A lysine near the start of a helix anchored this site on SWAP1, the SUPPRESSOR-OF-WHITE-APRICOT/SURP RNA-binding domain containing protein 1 of Arabidopsis thaliana. The starting antibody Fv held it with CDR-H3, which also laid phenylalanines against neighbouring helices. All structures and binding changes here were computed, and none was measured.

Target sequence: LPADVAMELNGVLGNLNGTKESIKSAKIWFMQRSPFAPALAEALRDRVFAMDDSDRQMHIVYLANDILFDSLQRRTNLHEFDNEALAFRPILGSMLGRIYHFPQNKEENQSRLEKILQFWASKEVFDQDTISSLEKEMKSGP

Starting design: VH: QVQLQESGPGLVKPSQTLSLTCTVSGYSFTDYFIHWVRQAPGQGLEWMGSISPRGGATTYNQKFKDRLTISKDTSKNQVVLTMTNMDPVDTATYYCARDLFFGQYYFDYWGHGTLVTVSS VL: DIVMTQTPLSLPVTPGEPASISCRASQSVSSFLAWYQQKPGQAPRLLIYEASDRATGIPPRFSGSGYGTDFTLTINNIESEDAAYYFCQQYLNFPWTFGEGTKVEIK

The predicted pose of the binder on its target:
Amino acid sequence: LPADVAMELNGVLGNLNGTKESIKSAKIWFMQRSPFAPALAEALRDRVFAMDDSDRQMHIVYLANDILFDSLQRRTNLHEFDNEALAFRPILGSMLGRIYHFPQNKEENQSRLEKILQFWASKEVFDQDTISSLEKEMKSGP
Amino acid sequence: QVQLQESGPGLVKPSQTLSLTCTVSGYSFTDYFIHWVRQAPGQGLEWMGSISPRGGATTYNQKFKDRLTISKDTSKNQVVLTMTNMDPVDTATYYCARDLFFGQYYFDYWGHGTLVTVSS
Amino acid sequence: DIVMTQTPLSLPVTPGEPASISCRASQSVSSFLAWYQQKPGQAPRLLIYEASDRATGIPPRFSGSGYGTDFTLTINNIESEDAAYYFCQQYLNFPWTFGEGTKVEIK
Repeated sequence: LPADVAMELNGVLGNLNGTKESIKSAKIWFMQRSPFAPALAEALRDRVFAMDDSDRQMHIVYLANDILFDSLQRRTNLHEFDNEALAFRPILGSMLGRIYHFPQNKEENQSRLEKILQFWASKEVFDQDTISSLEKEMKSGP
Repeated sequence: QVQLQESGPGLVKPSQTLSLTCTVSGYSFTDYFIHWVRQAPGQGLEWMGSISPRGGATTYNQKFKDRLTISKDTSKNQVVLTMTNMDPVDTATYYCARDLFFGQYYFDYWGHGTLVTVSS
Repeated sequence: DIVMTQTPLSLPVTPGEPASISCRASQSVSSFLAWYQQKPGQAPRLLIYEASDRATGIPPRFSGSGYGTDFTLTINNIESEDAAYYFCQQYLNFPWTFGEGTKVEIK
């Protein structure tokens, strides 16, 4: 990941504040850097692992959802994952697992993460096998 | 059943402060943003602002930023709109509406609205 | 702000026939567009989201189409209960903005 993109990412994540405006701005920034999507997705997971505030961890999940949904709207073949879906697939299970087992706000966060997975299943953001694998990894822990 | 209900005064005098309450039921209050939207008679709808379901972060339409405060009381399942220095042009039906805690950005349930007339 | 323009503003309809309402954005909103119905004295009801997806419980005679700047709500087989105010909303960028609305009336 280029040093200038990494510095910009730190600023973008620092501006996440629980409003949908902040999430949408971060998504727009991410989508403009689509060639870096795999490295950026890994950086998001790493940031979730480094955080000790489950509210800030959840903001990153809401960002990931917005990115995946934007890319779903651009998908030309429903049986093939788009660039952003491919970038997030390897890191989502561990990212979600970190938050699912985090002690702060545990029950509320677990309920929210389950709702997000159900949403992704219902919209076919990922195929059913992938959703099942993510759910298993999330509940098993990091 | 999901319900949102606006309440407050139907008549406010110019320069006074309006306070409206949106009371919700039938769903988890902390799973949804609450937005305020108004509609002047014979005119289109205008988004005013919103409050996050957890943490209480607010976003305001720049048009109202200096006069508008949105707050909440989670124990009562209530969101309160406060708008200062009311003027006759603020006469409108005021709605609250909900928006899921992630994604979405559109309103699956609305209140029935409450008419506020600003007149001396 | 993104300006949403609806046409027509008033639409007399005959039951059993189709009707169409247009919503045009001042700049592309991709597919981030919703349609609402509001009957007199009632809360608005979500009909369509993401330009073309029907909300839960919405009958199939309601359909949405379009992408970018031009969007259409189509009501097939108009029923008398469809007399209402209809409006679109873009949700690409803040502030969220709405069309002026279309009043659908039974002839």

Numbering runs sequentially along each chain. Binder residues carry VH or VL, and unmarked residues, such as that lysine, Lys20, belong to the target.

With VH F33Y in place in trial 1, the target was predicted to be engaged far worse than by the starting design. VH Phe33 had rested against Lys20. Tyrosine added only a hydroxyl, yet no reliable pose emerged, leaving no contacts to explain the loss.

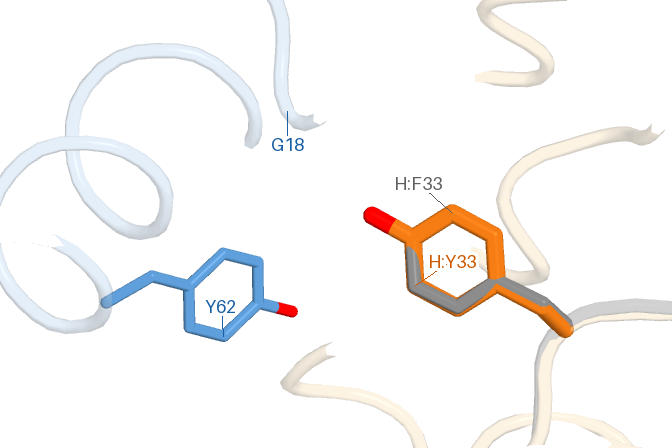
VH F33Y near Gly18 and Tyr62, with the old binder laid onto the new pose, the old side chain gray, the new one orange and target residues blue. These views use one predicted model apiece and draw its polar contacts as dashes; the text goes by what most predictions agree on, which may be fewer bonds.

In trial 2, the predicted binding outcome for VH D31S was a large loss against the start. VH Asp31 had formed salt bridges with Arg112 and Lys115, which neutral serine cannot do. That charge may have mattered, though the variant could not be placed with confidence.

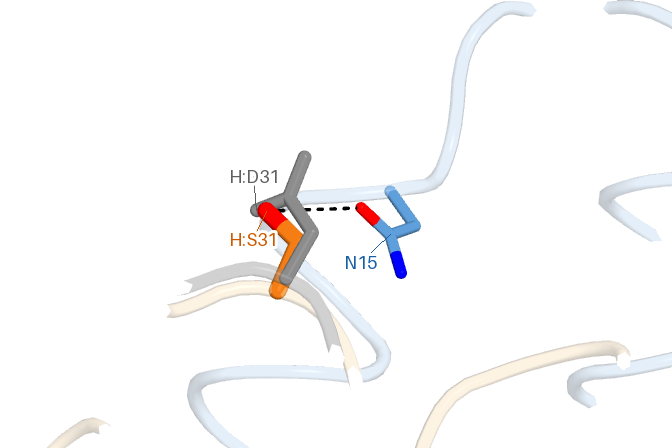
VH D31S near Asn15, with the old binder overlaid on the new pose.

Trial 3 introduced VH D99E, whose computed effect was strongly unfavorable for binding. VH Asp99 had lain against Lys20 and paired with its charge. Glutamate's extra methylene may have spoiled that fit, but the resulting pose was too uncertain to tell.

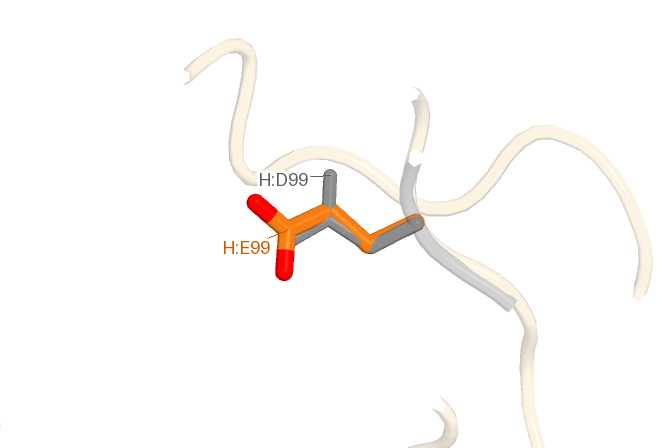
VH D99E, with the old binder overlaid on the new pose and no target residue close enough to draw.

With VH Y105E in trial 4, the target was predicted to be engaged about as well as by the start, which was retained. VH Tyr105 had packed against Lys20, Lys24 and Asp66, hydrogen-bonding to the last. The glutamate instead paired with Lys115 in a different pose, so the tie did not show that the ring was dispensable in the original one.

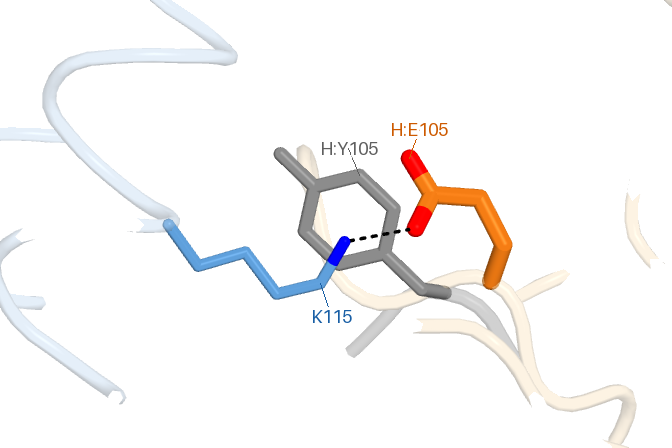
VH Y105E near Lys115, with the old binder overlaid on the new pose.

For VH T30Y with VH F33H, trial 5, the modelled outcome was a large loss relative to the start. VH Thr30 had made a backbone hydrogen bond to Arg112, and VH Phe33 had touched Lys20. No dependable pose resulted, and neither mutation could be blamed alone.

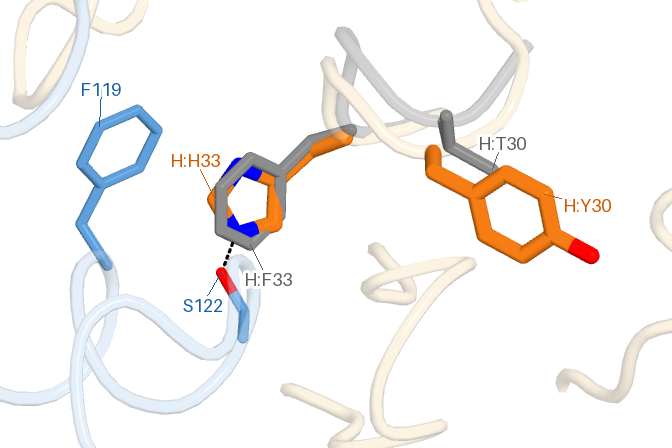
VH F33H and VH T30Y with Phe119 and Ser122, the old binder overlaid on the new pose.

Trial 6 combined VH F33Y and VL F32Y, with a slightly favorable predicted effect on binding. VH Tyr33 still lay against Lys20 and added a hydrogen bond to the Gly18 backbone. VL Phe32 had only grazed Asp70, and VL Tyr32 grazed Asp70 and Gln73. Comparison with trial 1 showed that VH F33Y fared very differently alongside VL F32Y, although those faint contacts did not explain why. Both mutations were carried forward.

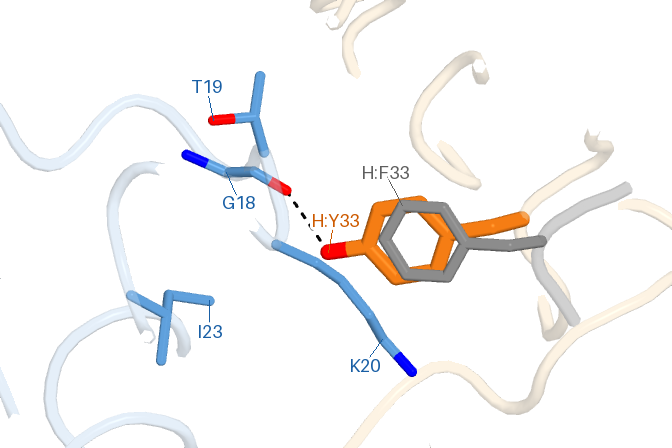
VH F33Y among Gly18, Thr19, Lys20 and Ile23.

With VH A57Y and VH F101E in trial 7, predicted engagement was far worse than for the best design so far. VH Ala57 had skimmed Asn17 and Thr19, whereas tyrosine covered both, plus Gly18 and His59. VH Phe101 had nestled among Tyr62, Arg112, Lys115 and Ile116. Glutamate hydrogen-bonded to Tyr62 and paired with Arg112 but left Lys115 and Ile116. Polar bonds may have been a poor exchange for the ring's packing, though neither mutation was isolated.

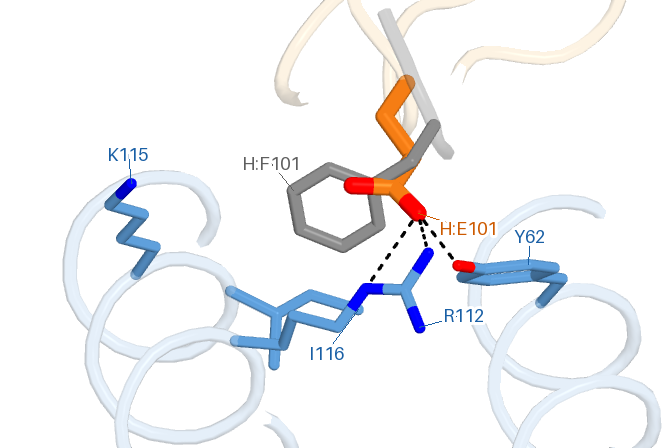
VH F101E among Tyr62, Arg112, Lys115 and Ile116.

In trial 8, the computed outcome for VH Y33S was a large loss against the best design so far. Serine scarcely reached Lys20 and lost the tyrosine's bond to Gly18. VH Ser52 picked up a bond to that backbone, but VH Arg54 lost its salt bridge to Glu108. The ring probably supplied support beside Lys20 that a small side chain could not.

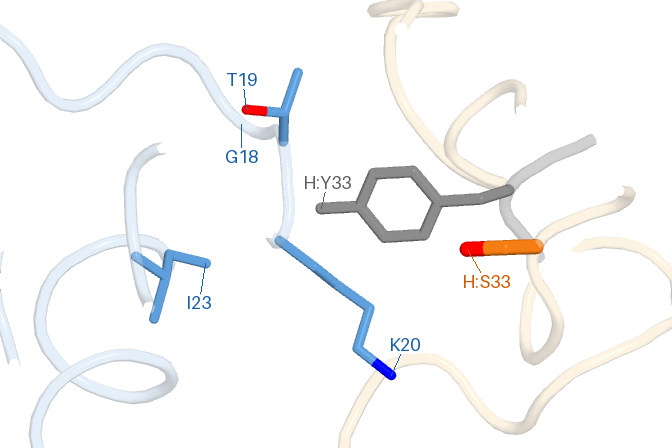
VH Y33S with Gly18, Thr19, Lys20 and Ile23.

Trial 9 paired VH Y33F with VH D99E, and the predicted effect was strongly unfavorable. This removed the hydroxyl that had bonded to Gly18 and lengthened the acid that had met Lys20. As in trial 3, no trustworthy pose emerged, which cast suspicion on the glutamate without clearing the phenylalanine.

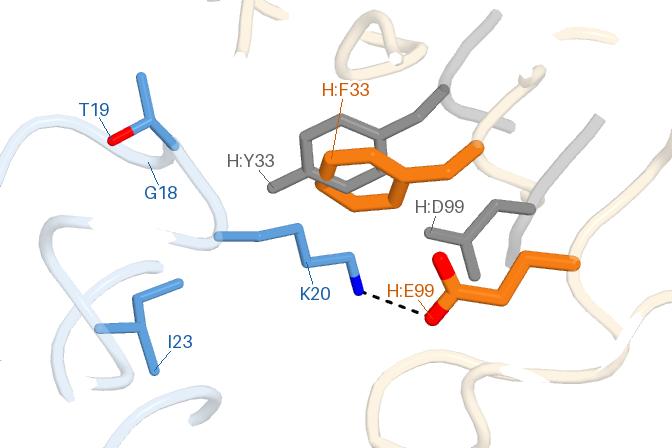
VH Y33F and VH D99E with Gly18, Thr19, Lys20 and Ile23.

With VH S52N and VL W96Y in trial 10, the target was predicted to be engaged better than by the best design so far. VH Ser52 had only brushed Gly18, while the longer asparagine hydrogen-bonded to its backbone, which a glycine leaves accessible. VL Trp96 had leaned on Lys24. Its replacement made no lasting target contact, and VL Phe94 now packed against that lysine. The credit could not be divided, and both mutations were kept.

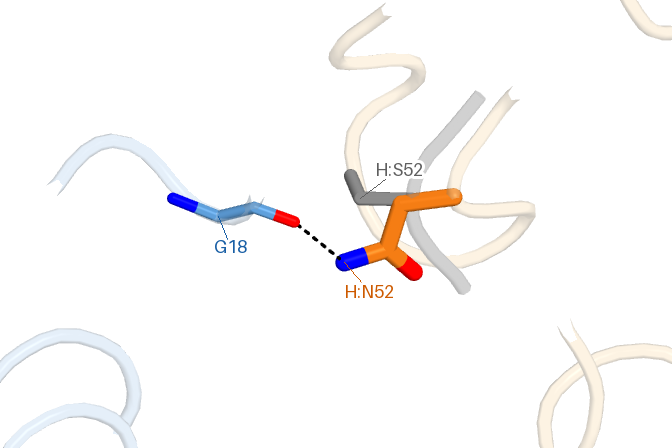
VH S52N beside Gly18.

For trial 11, VH R54K, VH Y105R and VL Y91E, the modelled outcome was a large loss against the best design so far. VH Lys54 preserved the salt bridges to Asp55 and Glu108, and VL Glu91 added one to Lys20 while keeping its backbone bond to Lys24. VH Arg105, however, gave up the tyrosine's hydrogen bond to Asp66 and brought positive charge near Lys24 and Lys27. Repulsion was a plausible cause, though VH Asp31 also lost its pairing with Lys115.

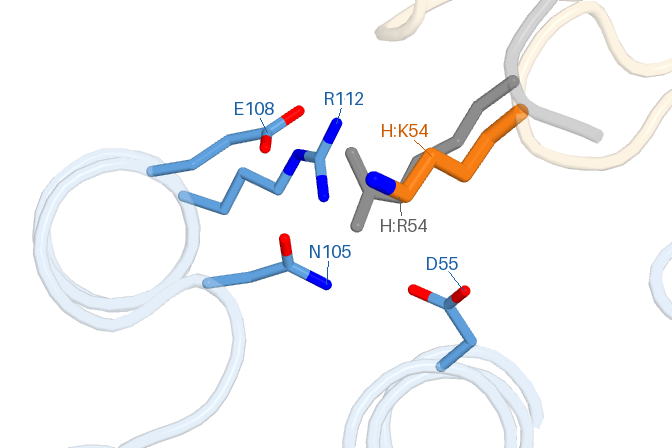
VH R54K with Asp55, Asn105, Glu108 and Arg112.

Trial 12 brought VH D31E, VH F101D and VL L92Q, together computed to be unfavorable for binding. VH Glu31 retained the salt bridges to Arg112 and Lys115, and VL Gln92 the backbone bond to Lys24. VH Asp101 bonded to Tyr62 and Arg112 but abandoned the ring's contacts with Lys115 and Ile116. The resemblance to trial 7 suggested that this patch preferred a hydrophobic ring despite its positive charges.

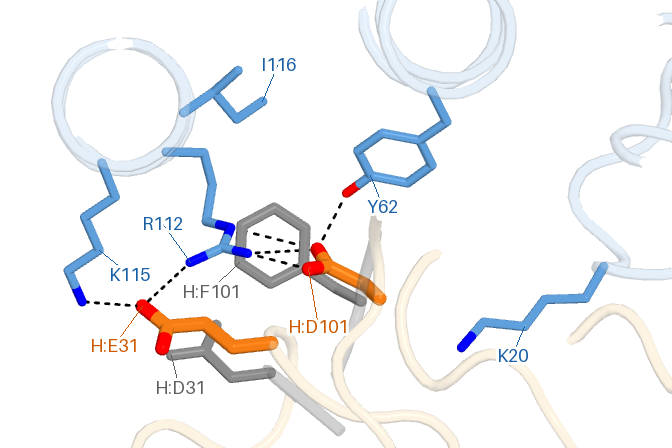
VH F101D and VH D31E with Lys20, Tyr62, Arg112, Lys115 and Ile116.

With VL Y32I, VL Y49Q and VL L92Q in trial 13, predicted engagement fell far below that of the best design so far. In that design, VL Tyr32 lay against Phe69 and hydrogen-bonded to Asp70. Isoleucine did neither, merely skimming Lys24 and Gln73. Framework position VL 49 remained at the fringe of Lys123, and VL 92 kept its backbone bond. Losing VL Tyr32 was thus the likeliest cause, though it was not tested alone.

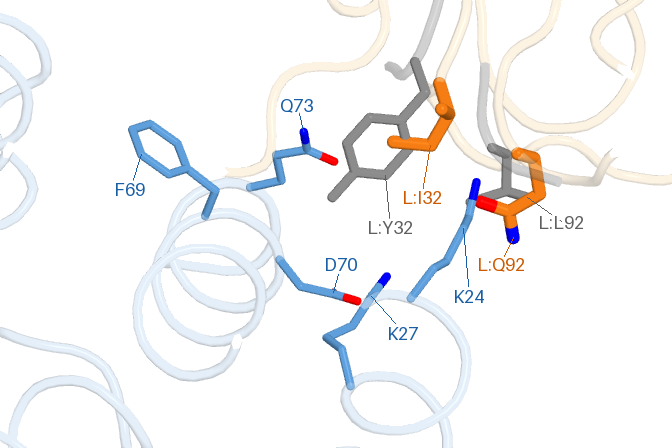
VL Y32I and VL L92Q with Lys24, Lys27, Phe69, Asp70 and Gln73.

In trial 14, the predicted outcome for VH A57Q, VH T59S and VL L92E was a gain over the best design so far. VH Gln57 extended alanine's contact with Gly18 to Asn17. VH Thr59 had rested on Glu21, whereas serine hydrogen-bonded to it and packed against Thr19. VL Glu92 lost the backbone bond to Lys24 and formed no salt bridge in its place. Fuller coverage of the Asn17 to Thr19 loop may have explained the gain, and all three mutations were kept.

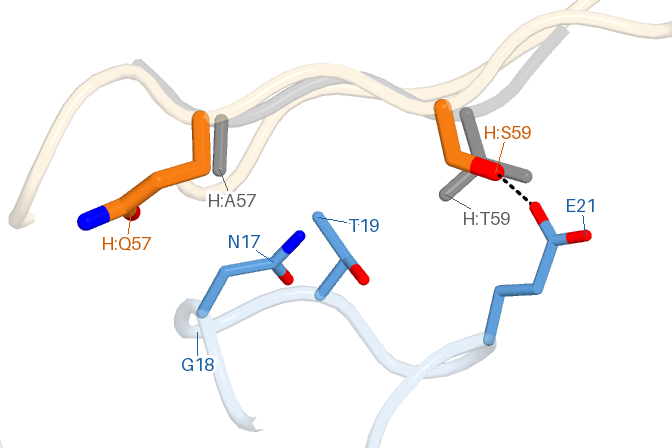
VH A57Q and VH T59S with Asn17, Gly18, Thr19 and Glu21.

The trial 14 design was the best overall, with a confidently modelled interface and far better predicted binding than the start. It carried F33Y, S52N, A57Q and T59S in VH, and F32Y, L92E and W96Y in VL.

Final design: VH: QVQLQESGPGLVKPSQTLSLTCTVSGYSFTDYYIHWVRQAPGQGLEWMGSINPRGGQTSYNQKFKDRLTISKDTSKNQVVLTMTNMDPVDTATYYCARDLFFGQYYFDYWGHGTLVTVSS VL: DIVMTQTPLSLPVTPGEPASISCRASQSVSSYLAWYQQKPGQAPRLLIYEASDRATGIPPRFSGSGYGTDFTLTINNIESEDAAYYFCQQYENFPYTFGEGTKVEIK

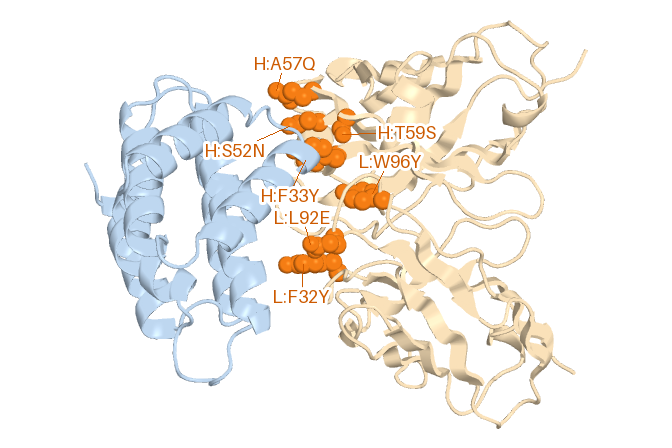
The final complex, with the target pale blue, the binder pale orange and side chains that differ from the start as orange spheres.

Overall, the predictions favored surrounding Lys20 with a short acid at VH 99, backbone bonds from CDR-H3 and a ring at VH 33. Tyrosine suited VH 33 when accompanied by tyrosine at VL 32, facing Phe69 and Asp70. They also favored an acid at VH 31 for Arg112 and Lys115, phenylalanine at VH 101 against Tyr62 and Ile116, and, within combined mutations, neutral polar side chains at VH 52, 57 and 59 along Asn17 to Glu21. VH Phe102 on Phe119, VH Arg54 at Asp55 and Glu108, and VL Glu50 and VL Asp53 at Lys123 also carried the interface, though none was varied alone. The predictions argued against shrinking VH 33, neutralizing VH 31 or lengthening VH 99 and, less directly, against an acid at VH 101, a positive charge at VH 105 or losing the ring at VL 32.